User: The target is the DNA repair protein RecO from Candidatus Gottesmanbacteria: MQKTYKTEVIIIKTFDMGETDRRLTVFSRRLGKLIVIAKGVRKINSRRAPYLDLFSHLTLFLSRGRTFDIITDVAPLNVFSKIRENLPSIAVAFHMAELTDRLLPERFPQLQIFSRLLHDLIILNSVKNAQLKALCDNYGLFLLWELGYLPPATVLTGSKLDRFLEEVMEKKIESSRLLTKLS

The starting design is a 72-residue minibinder: MSNKEIYKKKMKELKKKGKKKYSKKELKKIQKSLKYFFKNSDGEDLDDDIDDDDYDPDINPPRVLYDLLFGD

Predicted structure:
């Protein structure tokens, strides 16, 4: 029984907690989607704050907590800084993170989705005028295939894909709200 | 360039160009999404007029920004 561990992650959602802390939803290569706490990251002169951003690819060092695990150290791998230079790139990255957060079950490892998200973030960080809509659509399709919402290689395009993804996300939200009420 | 400086640059561009493309309501949604994105990036207070007291990404999904830029 290990009290501490490390894992490679991509940050896909953040939420400020209290005066100095941040709750992070991360997608772990080994552990799937999980929620962790960054203590003191919002203090003036926090040395970890520049790395604990949306889309950062990093190694987290964690201590097991009662409800959520606590970040004890951070080793950055890629912060994808060029995504921030371009509003369409921001929107695509943001939507890819939303899809990942809403469709992935908690603590369910999905190595192929992790690798695909990382690959697509690298492309997004390198390309300013590429077909950003297509990159995001193909990521969404890949999620639907890997998670079993569509048979592999089945293609939806345009508004049909957008609508299907929204319907799946809405069903996941409703299920999550019901489980919260029963707990 | 810090996230605060990038945010201010993007807000200026949005105010200049976005009024031709987006309604006042849509502009506010875009601005709130951007404030969420950049506020969470470096932990600094952005010190602007955009009200985000009740912004929750689970209720106000980031898809609004995507839909406004790429939607049909």
């Amino acid at each position: 029984m290990q009290k501490t561990y490390k894992t490679e992650v991509i940050i896909i959602k953040t939420f400020d907690m209290g005066e100095t802390d941040r709750r992070l939803t991360v997608f772990s290569r080994r552990l799937g989607k999980l929620i962790v706490i960054a203590k003191g990251v919002r203090k003036i002169n926090s040395r970890r704050a520049p790395y604990l951003d949306l889309f950062s690819h990093l190694t987290l060092f964690l201590s097991r907590g009662r409800t959520f695990d606590i970040i004890t150290d951070v080793a950055p791998l890629n912060v994808f800084s060029k995504i921030r230079e371009n509003l369409p790139s921001i929107a695509v990255a943001f939507h890819m993170a939303e899809l990942t957060d809403r469709l992935l079950p908690e603590r369910f490892p999905q190595l192929q989705i992790f690798s695909r998200l990382l690959h697509d973030l690298i492309i997004l960080n390198s390309v300013k005028n590429a077909q950003l809509k297509a990159l995001c659509d193909n990521y969404g399709l890949f999620l639907l295939w890997e998670l079993g919402y569509l048979p592999p290689a089945t293609v939806l395009t345009g508004s049909k894909l957008d609508r299907f993804l929204e319907e799946v996300m809405e069903k996941k939200i409703e299920s999550s709200r019901l489980l919260t009420k029963l707990s | 360039m810090s996230n605060k400086e990038i945010y201010k640059k993007k807000m200026k561009e949005l105010k200049k160009k976005g009024k031709k493309k987006y309604s006042k309501k849509e502009l506010k949604k875009i601005q709130k999404s951007l404030k969420y994105f950049f506020k969470n990036s470096d932990g600094e207070d952005l010190d602007d007029d955009i009200d985000d007291d009740d912004y929750d990404p689970d209720i106000n999904p980031p898809r609004v920004l995507y839909d406004l830029l790429f939607g049909d």

How does it sit?

Reply: Binder helix 2 runs past target Thr14, Arg84 and Ile90, while helix 3 covers a hydrophobic patch around target Leu87, Ala91 and Phe94. Helix 1 hydrogen-bonds to target Arg84 and Glu85. All structures and binding effects here are computed, not measured.

User: Binder Ser41 hydrogen-bonds to target Arg84, and binder Pro62 rests on target Phe94 and Glu98. Would you expect Ser41 to Tyr with Pro62 to Trp to destabilise the complex?

Reply: Yes, it is likely destabilised. No reliable pose emerges, so contacts cannot explain why.

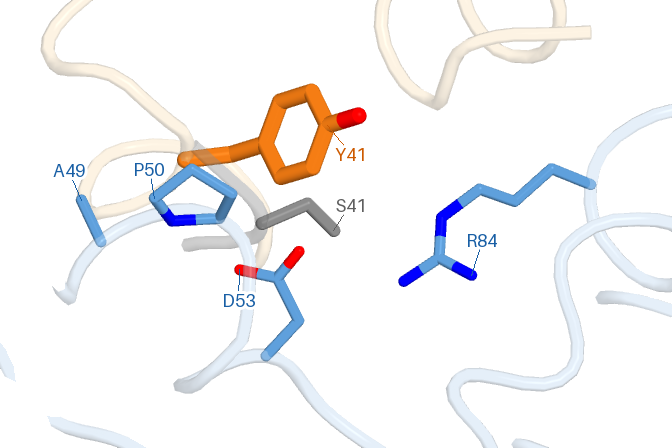
Ser41 to Tyr, overlaid on the earlier pose near target Asp53 and Arg84, with the old side chain gray, the new orange and target residues blue. Here and below, any dashes link polar atoms that lie close in one sampled model; the description keeps to bonds found in a majority of the models.

User: Binder Lys10 hydrogen-bonds to target Glu85's backbone. What's Lys10 to Phe likely to do to binding?

Reply: Likely enhance it, making this candidate the reference for further swaps. Phe10 only grazes target Leu87, but the pose shifts, bringing binder Ile6 onto target Ile90 and binder Met1 to target Arg84. The benefit may come from that repositioning.

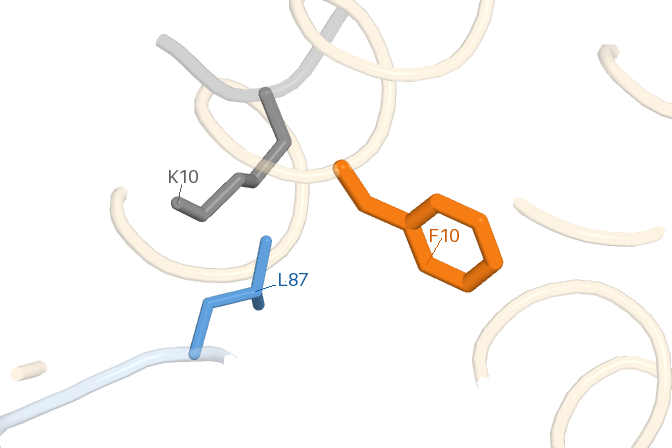
Lys10 to Phe beside target Leu87, with the old binder overlaid on the new pose.

User: Binder Met1 lies along target Arg84 to Asn86, and binder Asn3 hydrogen-bonds to that arginine. Tell me whether Met1 to Gln with Asn3 to Val affects binding.

Reply: It seems to: predicted binding weakens. Neither replacement keeps a stable contact, which probably loosens this end of the binder.

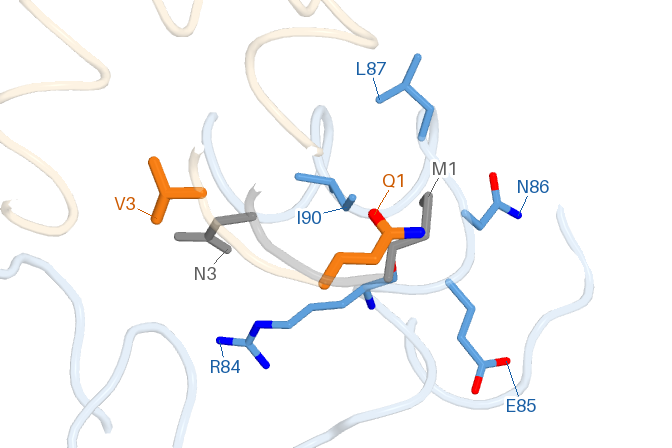
Met1 to Gln and Asn3 to Val near target Arg84, Glu85 and Asn86.

User: Binder Phe37 and Leu65 touch target Phe94, with Leu65 also reaching target Leu87 and Ala91. Where does Phe37 to Val with Leu65 to Val stand?

Reply: About level with the reference in predicted binding, so it is not kept. Both valines lose steady contact, but new helix 1 contacts with target Ile90 and Asp53 may compensate.

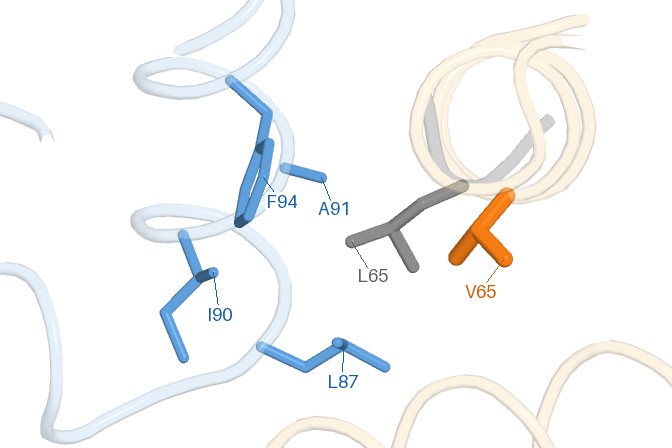
Leu65 to Val near target Leu87, Ala91 and Phe94.

User: Binder loop residue Asn60 hydrogen-bonds to target Glu98. Would you expect Asn60 to Asp to destabilise the complex?

Reply: No, stability likely stays about the same. A salt bridge to target Arg102 may be offset by repulsion from Glu98. Asn60 stays.

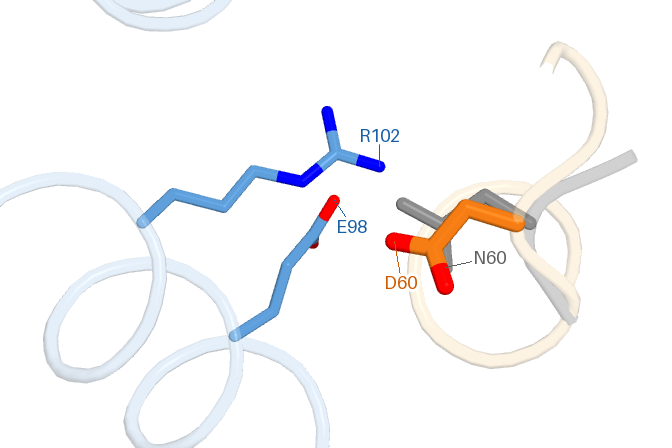
Asn60 to Asp beside target Glu98 and Arg102.

User: What's Asn60 to Leu, at that same hydrogen-bonding position, likely to do?

Reply: Likely diminish binding greatly. The pose is uncertain, so contacts offer no explanation, though leucine's side chain cannot hydrogen-bond.

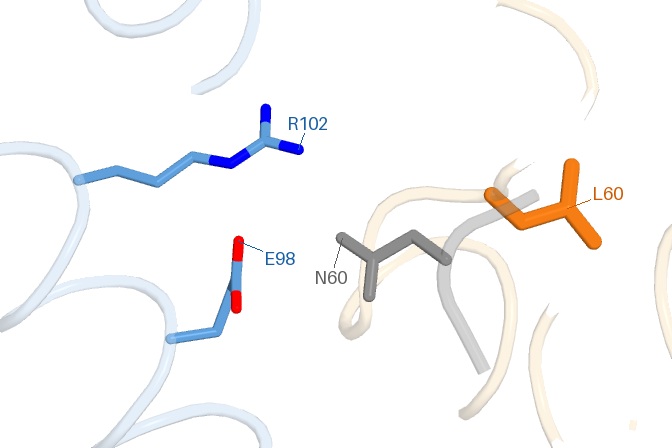
Asn60 to Leu near target Glu98 and Arg102.

User: Binder Asp42, in helix 2, has no lasting target contact. Tell me whether Asp42 to Phe affects binding.

Reply: It seems to: predicted binding improves greatly, and this becomes the reference. Phe42 settles against target Phe94, plausibly burying hydrophobic surface that suits a carboxylate poorly. Binder Lys39 also gains a salt bridge to target Asp16.

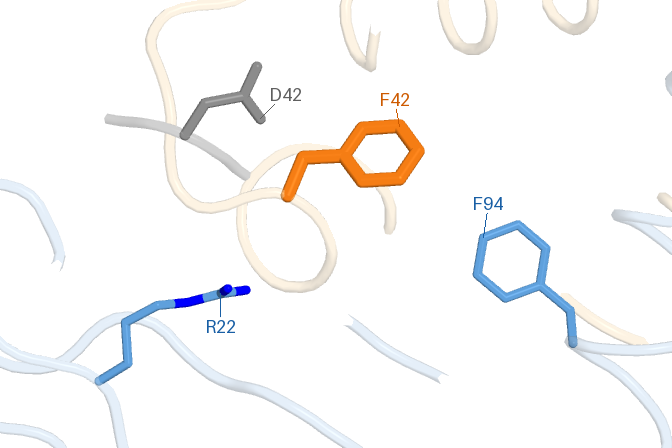
Asp42 to Phe near target Arg22 and Phe94, with the old binder overlaid on the new pose.

User: Binder Phe37 also leans on target Phe94. Where does Phe37 to Tyr stand?

Reply: Roughly level with the reference, by prediction, so Phe37 stays. Tyrosine keeps the contact, and its hydroxyl apparently adds little.

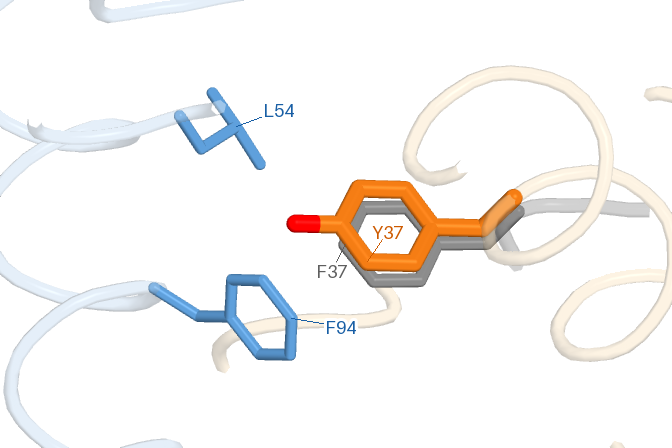
Phe37 to Tyr beside target Leu54 and Phe94.

User: Binder Asn40 touches target Phe15 and hydrogen-bonds to target Thr14, Asp16 and Arg22; binder Leu65 touches target Phe94. Would you expect Asn40 to Asp with Leu65 to Tyr to destabilise the complex?

Reply: Yes, it is likely much destabilised. Asp40 loses the backbone bonds to Thr14 and Arg22, and Tyr65 lies against target Leu87 and Ala91 instead. Negative charge near Asp16 may hurt, but neither swap is isolated.

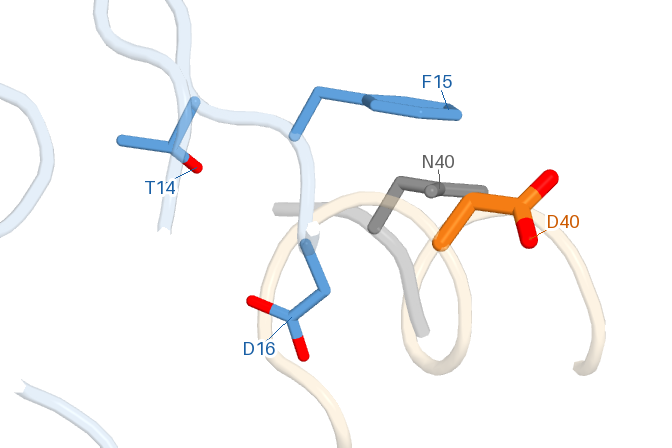
Asn40 to Asp beside target Thr14, Phe15 and Asp16.

User: Binder Ile6 nestles against target Arg84 and Ile90. What's Ile6 to Arg likely to do to binding?

Reply: Likely diminish it sharply. Arg6 meets target Glu85 instead, the pose shifts, and binder Met1 loses its backbone bond to Arg84. A long cation probably cannot replace compact hydrophobic packing here.

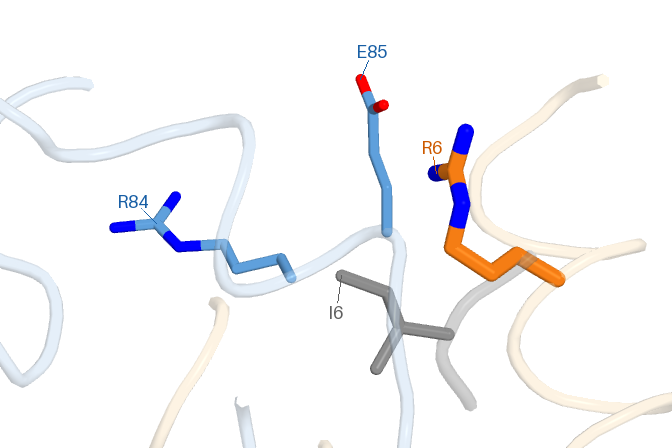
Ile6 to Arg near target Arg84 and Glu85, with the old binder overlaid on the new pose.

User: Binder Phe42 sits against target Phe94. Tell me whether Phe42 to Tyr affects binding.

Reply: It seems to: predicted binding weakens greatly. Tyr42 keeps that contact and reaches target Asp53, but binder Lys39 and Asn40 lose bonds to target Asp16. Accommodating the hydroxyl may displace helix 2.

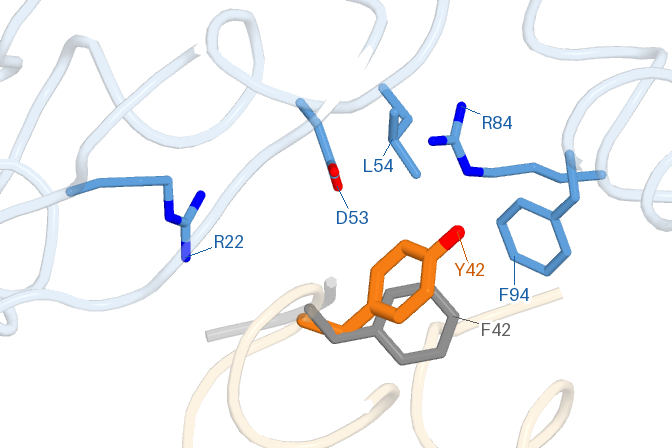
Phe42 to Tyr among target Arg22, Asp53 and Phe94.

User: Binder Asn40's side chain hydrogen-bonds to target Asp16's backbone. Where does Asn40 to Phe stand?

Reply: Behind the reference in predicted binding. Phe40 touches target Phe15 and bonds to Asp16 through its backbone, but loses its bonds to target Thr14 and Arg22. Asparagine's small, neutral amide seems to support this network better.

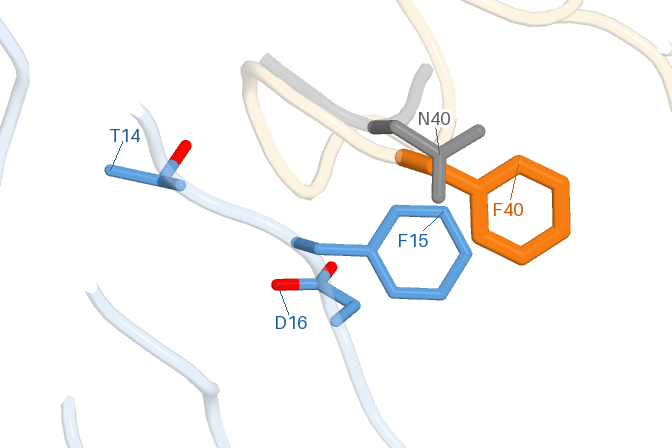
Asn40 to Phe beside target Thr14, Phe15 and Asp16.

User: Binder Pro62, in helix 3, contacts target Phe94 and Glu98. Would you expect Pro62 to Asn to destabilise the complex?

Reply: Yes, it is likely destabilised. Asn62 keeps both partners, although binder Tyr66 leaves target Val92. Proline's rigidity may help position the helix.

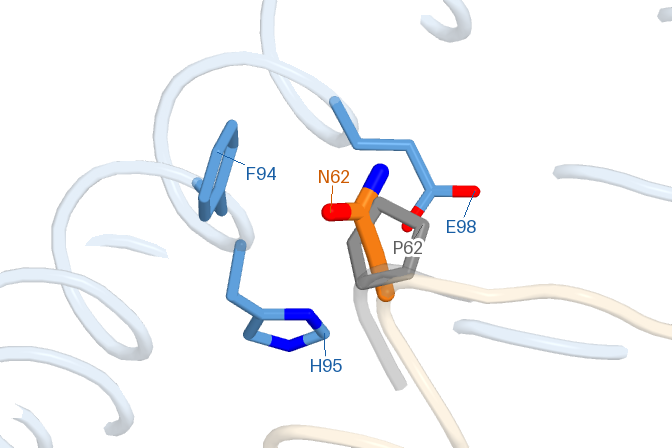
Pro62 to Asn near target Phe94, His95 and Glu98.

User: Binder Met1 makes a backbone hydrogen bond to target Arg84, as binder Ser41 does to target Thr14 and Arg22. What's Met1 to Asp with Ser41 to Asp likely to do?

Reply: Likely diminish binding severely. Both aspartates merely brush the target, and those bonds disappear. Either swap could be responsible.

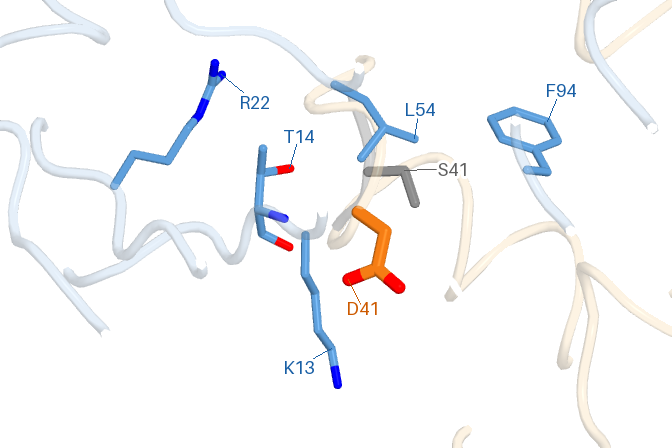
Ser41 to Asp near target Thr14, Arg22 and Leu54.

User: Binder Asn60 bonds to target Glu98, and binder Leu69 touches target Leu87 and Pro88. Tell me whether Asn60 to Trp with Leu69 to Phe affects binding.

Reply: It seems to: predicted binding improves, and both swaps are kept. Trp60 spreads across target Arg102, Glu166, Met169, Glu170 and Ile173, while Phe69 adds target Ala91. Tryptophan may reach surface that leucine at 60 cannot, but the credit cannot be divided between the swaps.

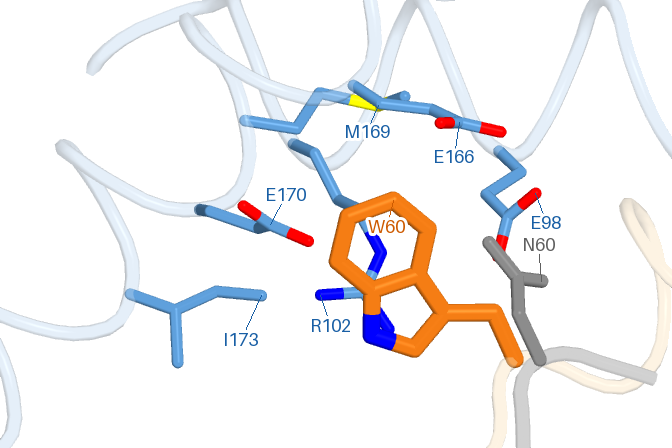
Asn60 to Trp among target Arg102, Glu166, Met169 and Ile173.

User: Which candidate is best overall?

Reply: The one combining Lys10 to Phe, Asp42 to Phe, Asn60 to Trp and Leu69 to Phe, with a confidently modelled interface and predicted binding far ahead of the start: MSNKEIYKKFMKELKKKGKKKYSKKELKKIQKSLKYFFKNSFGEDLDDDIDDDDYDPDIWPPRVLYDLFFGD

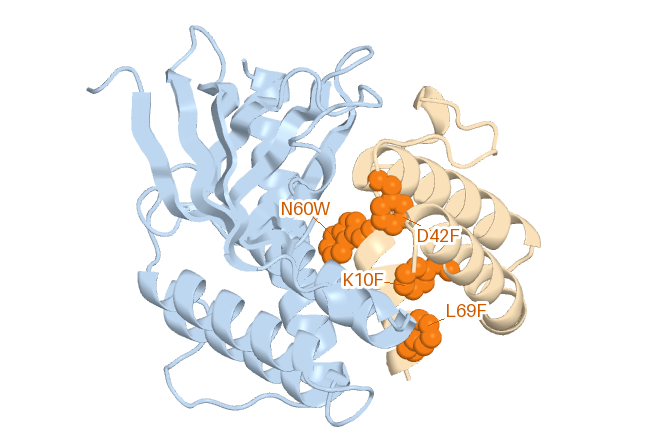
The whole final complex, with the target pale blue, the binder pale orange and side chains differing from the start as orange spheres.

User: What does this target want from a binder?

Reply: The predictions favor hydrophobic cover for target Leu87, Ile90, Ala91 and Phe94, supplied by binder Ile6, Phe10, Phe42 and Pro62. They also favor binder Trp60 and Phe69 as a pair, while position 37 accepts either Phe or Tyr. Around that core, they favor small, neutral binder Asn40 and Ser41 hydrogen-bonding to the target's strands, and binder Met1 beside target Arg84.

They argue against arginine at binder position 6, tyrosine or aspartate at 42, phenylalanine at 40, leucine at 60 and asparagine at 62. Aspartate at 1, 40 or 41 also looks unfavorable, though that evidence comes only from paired swaps.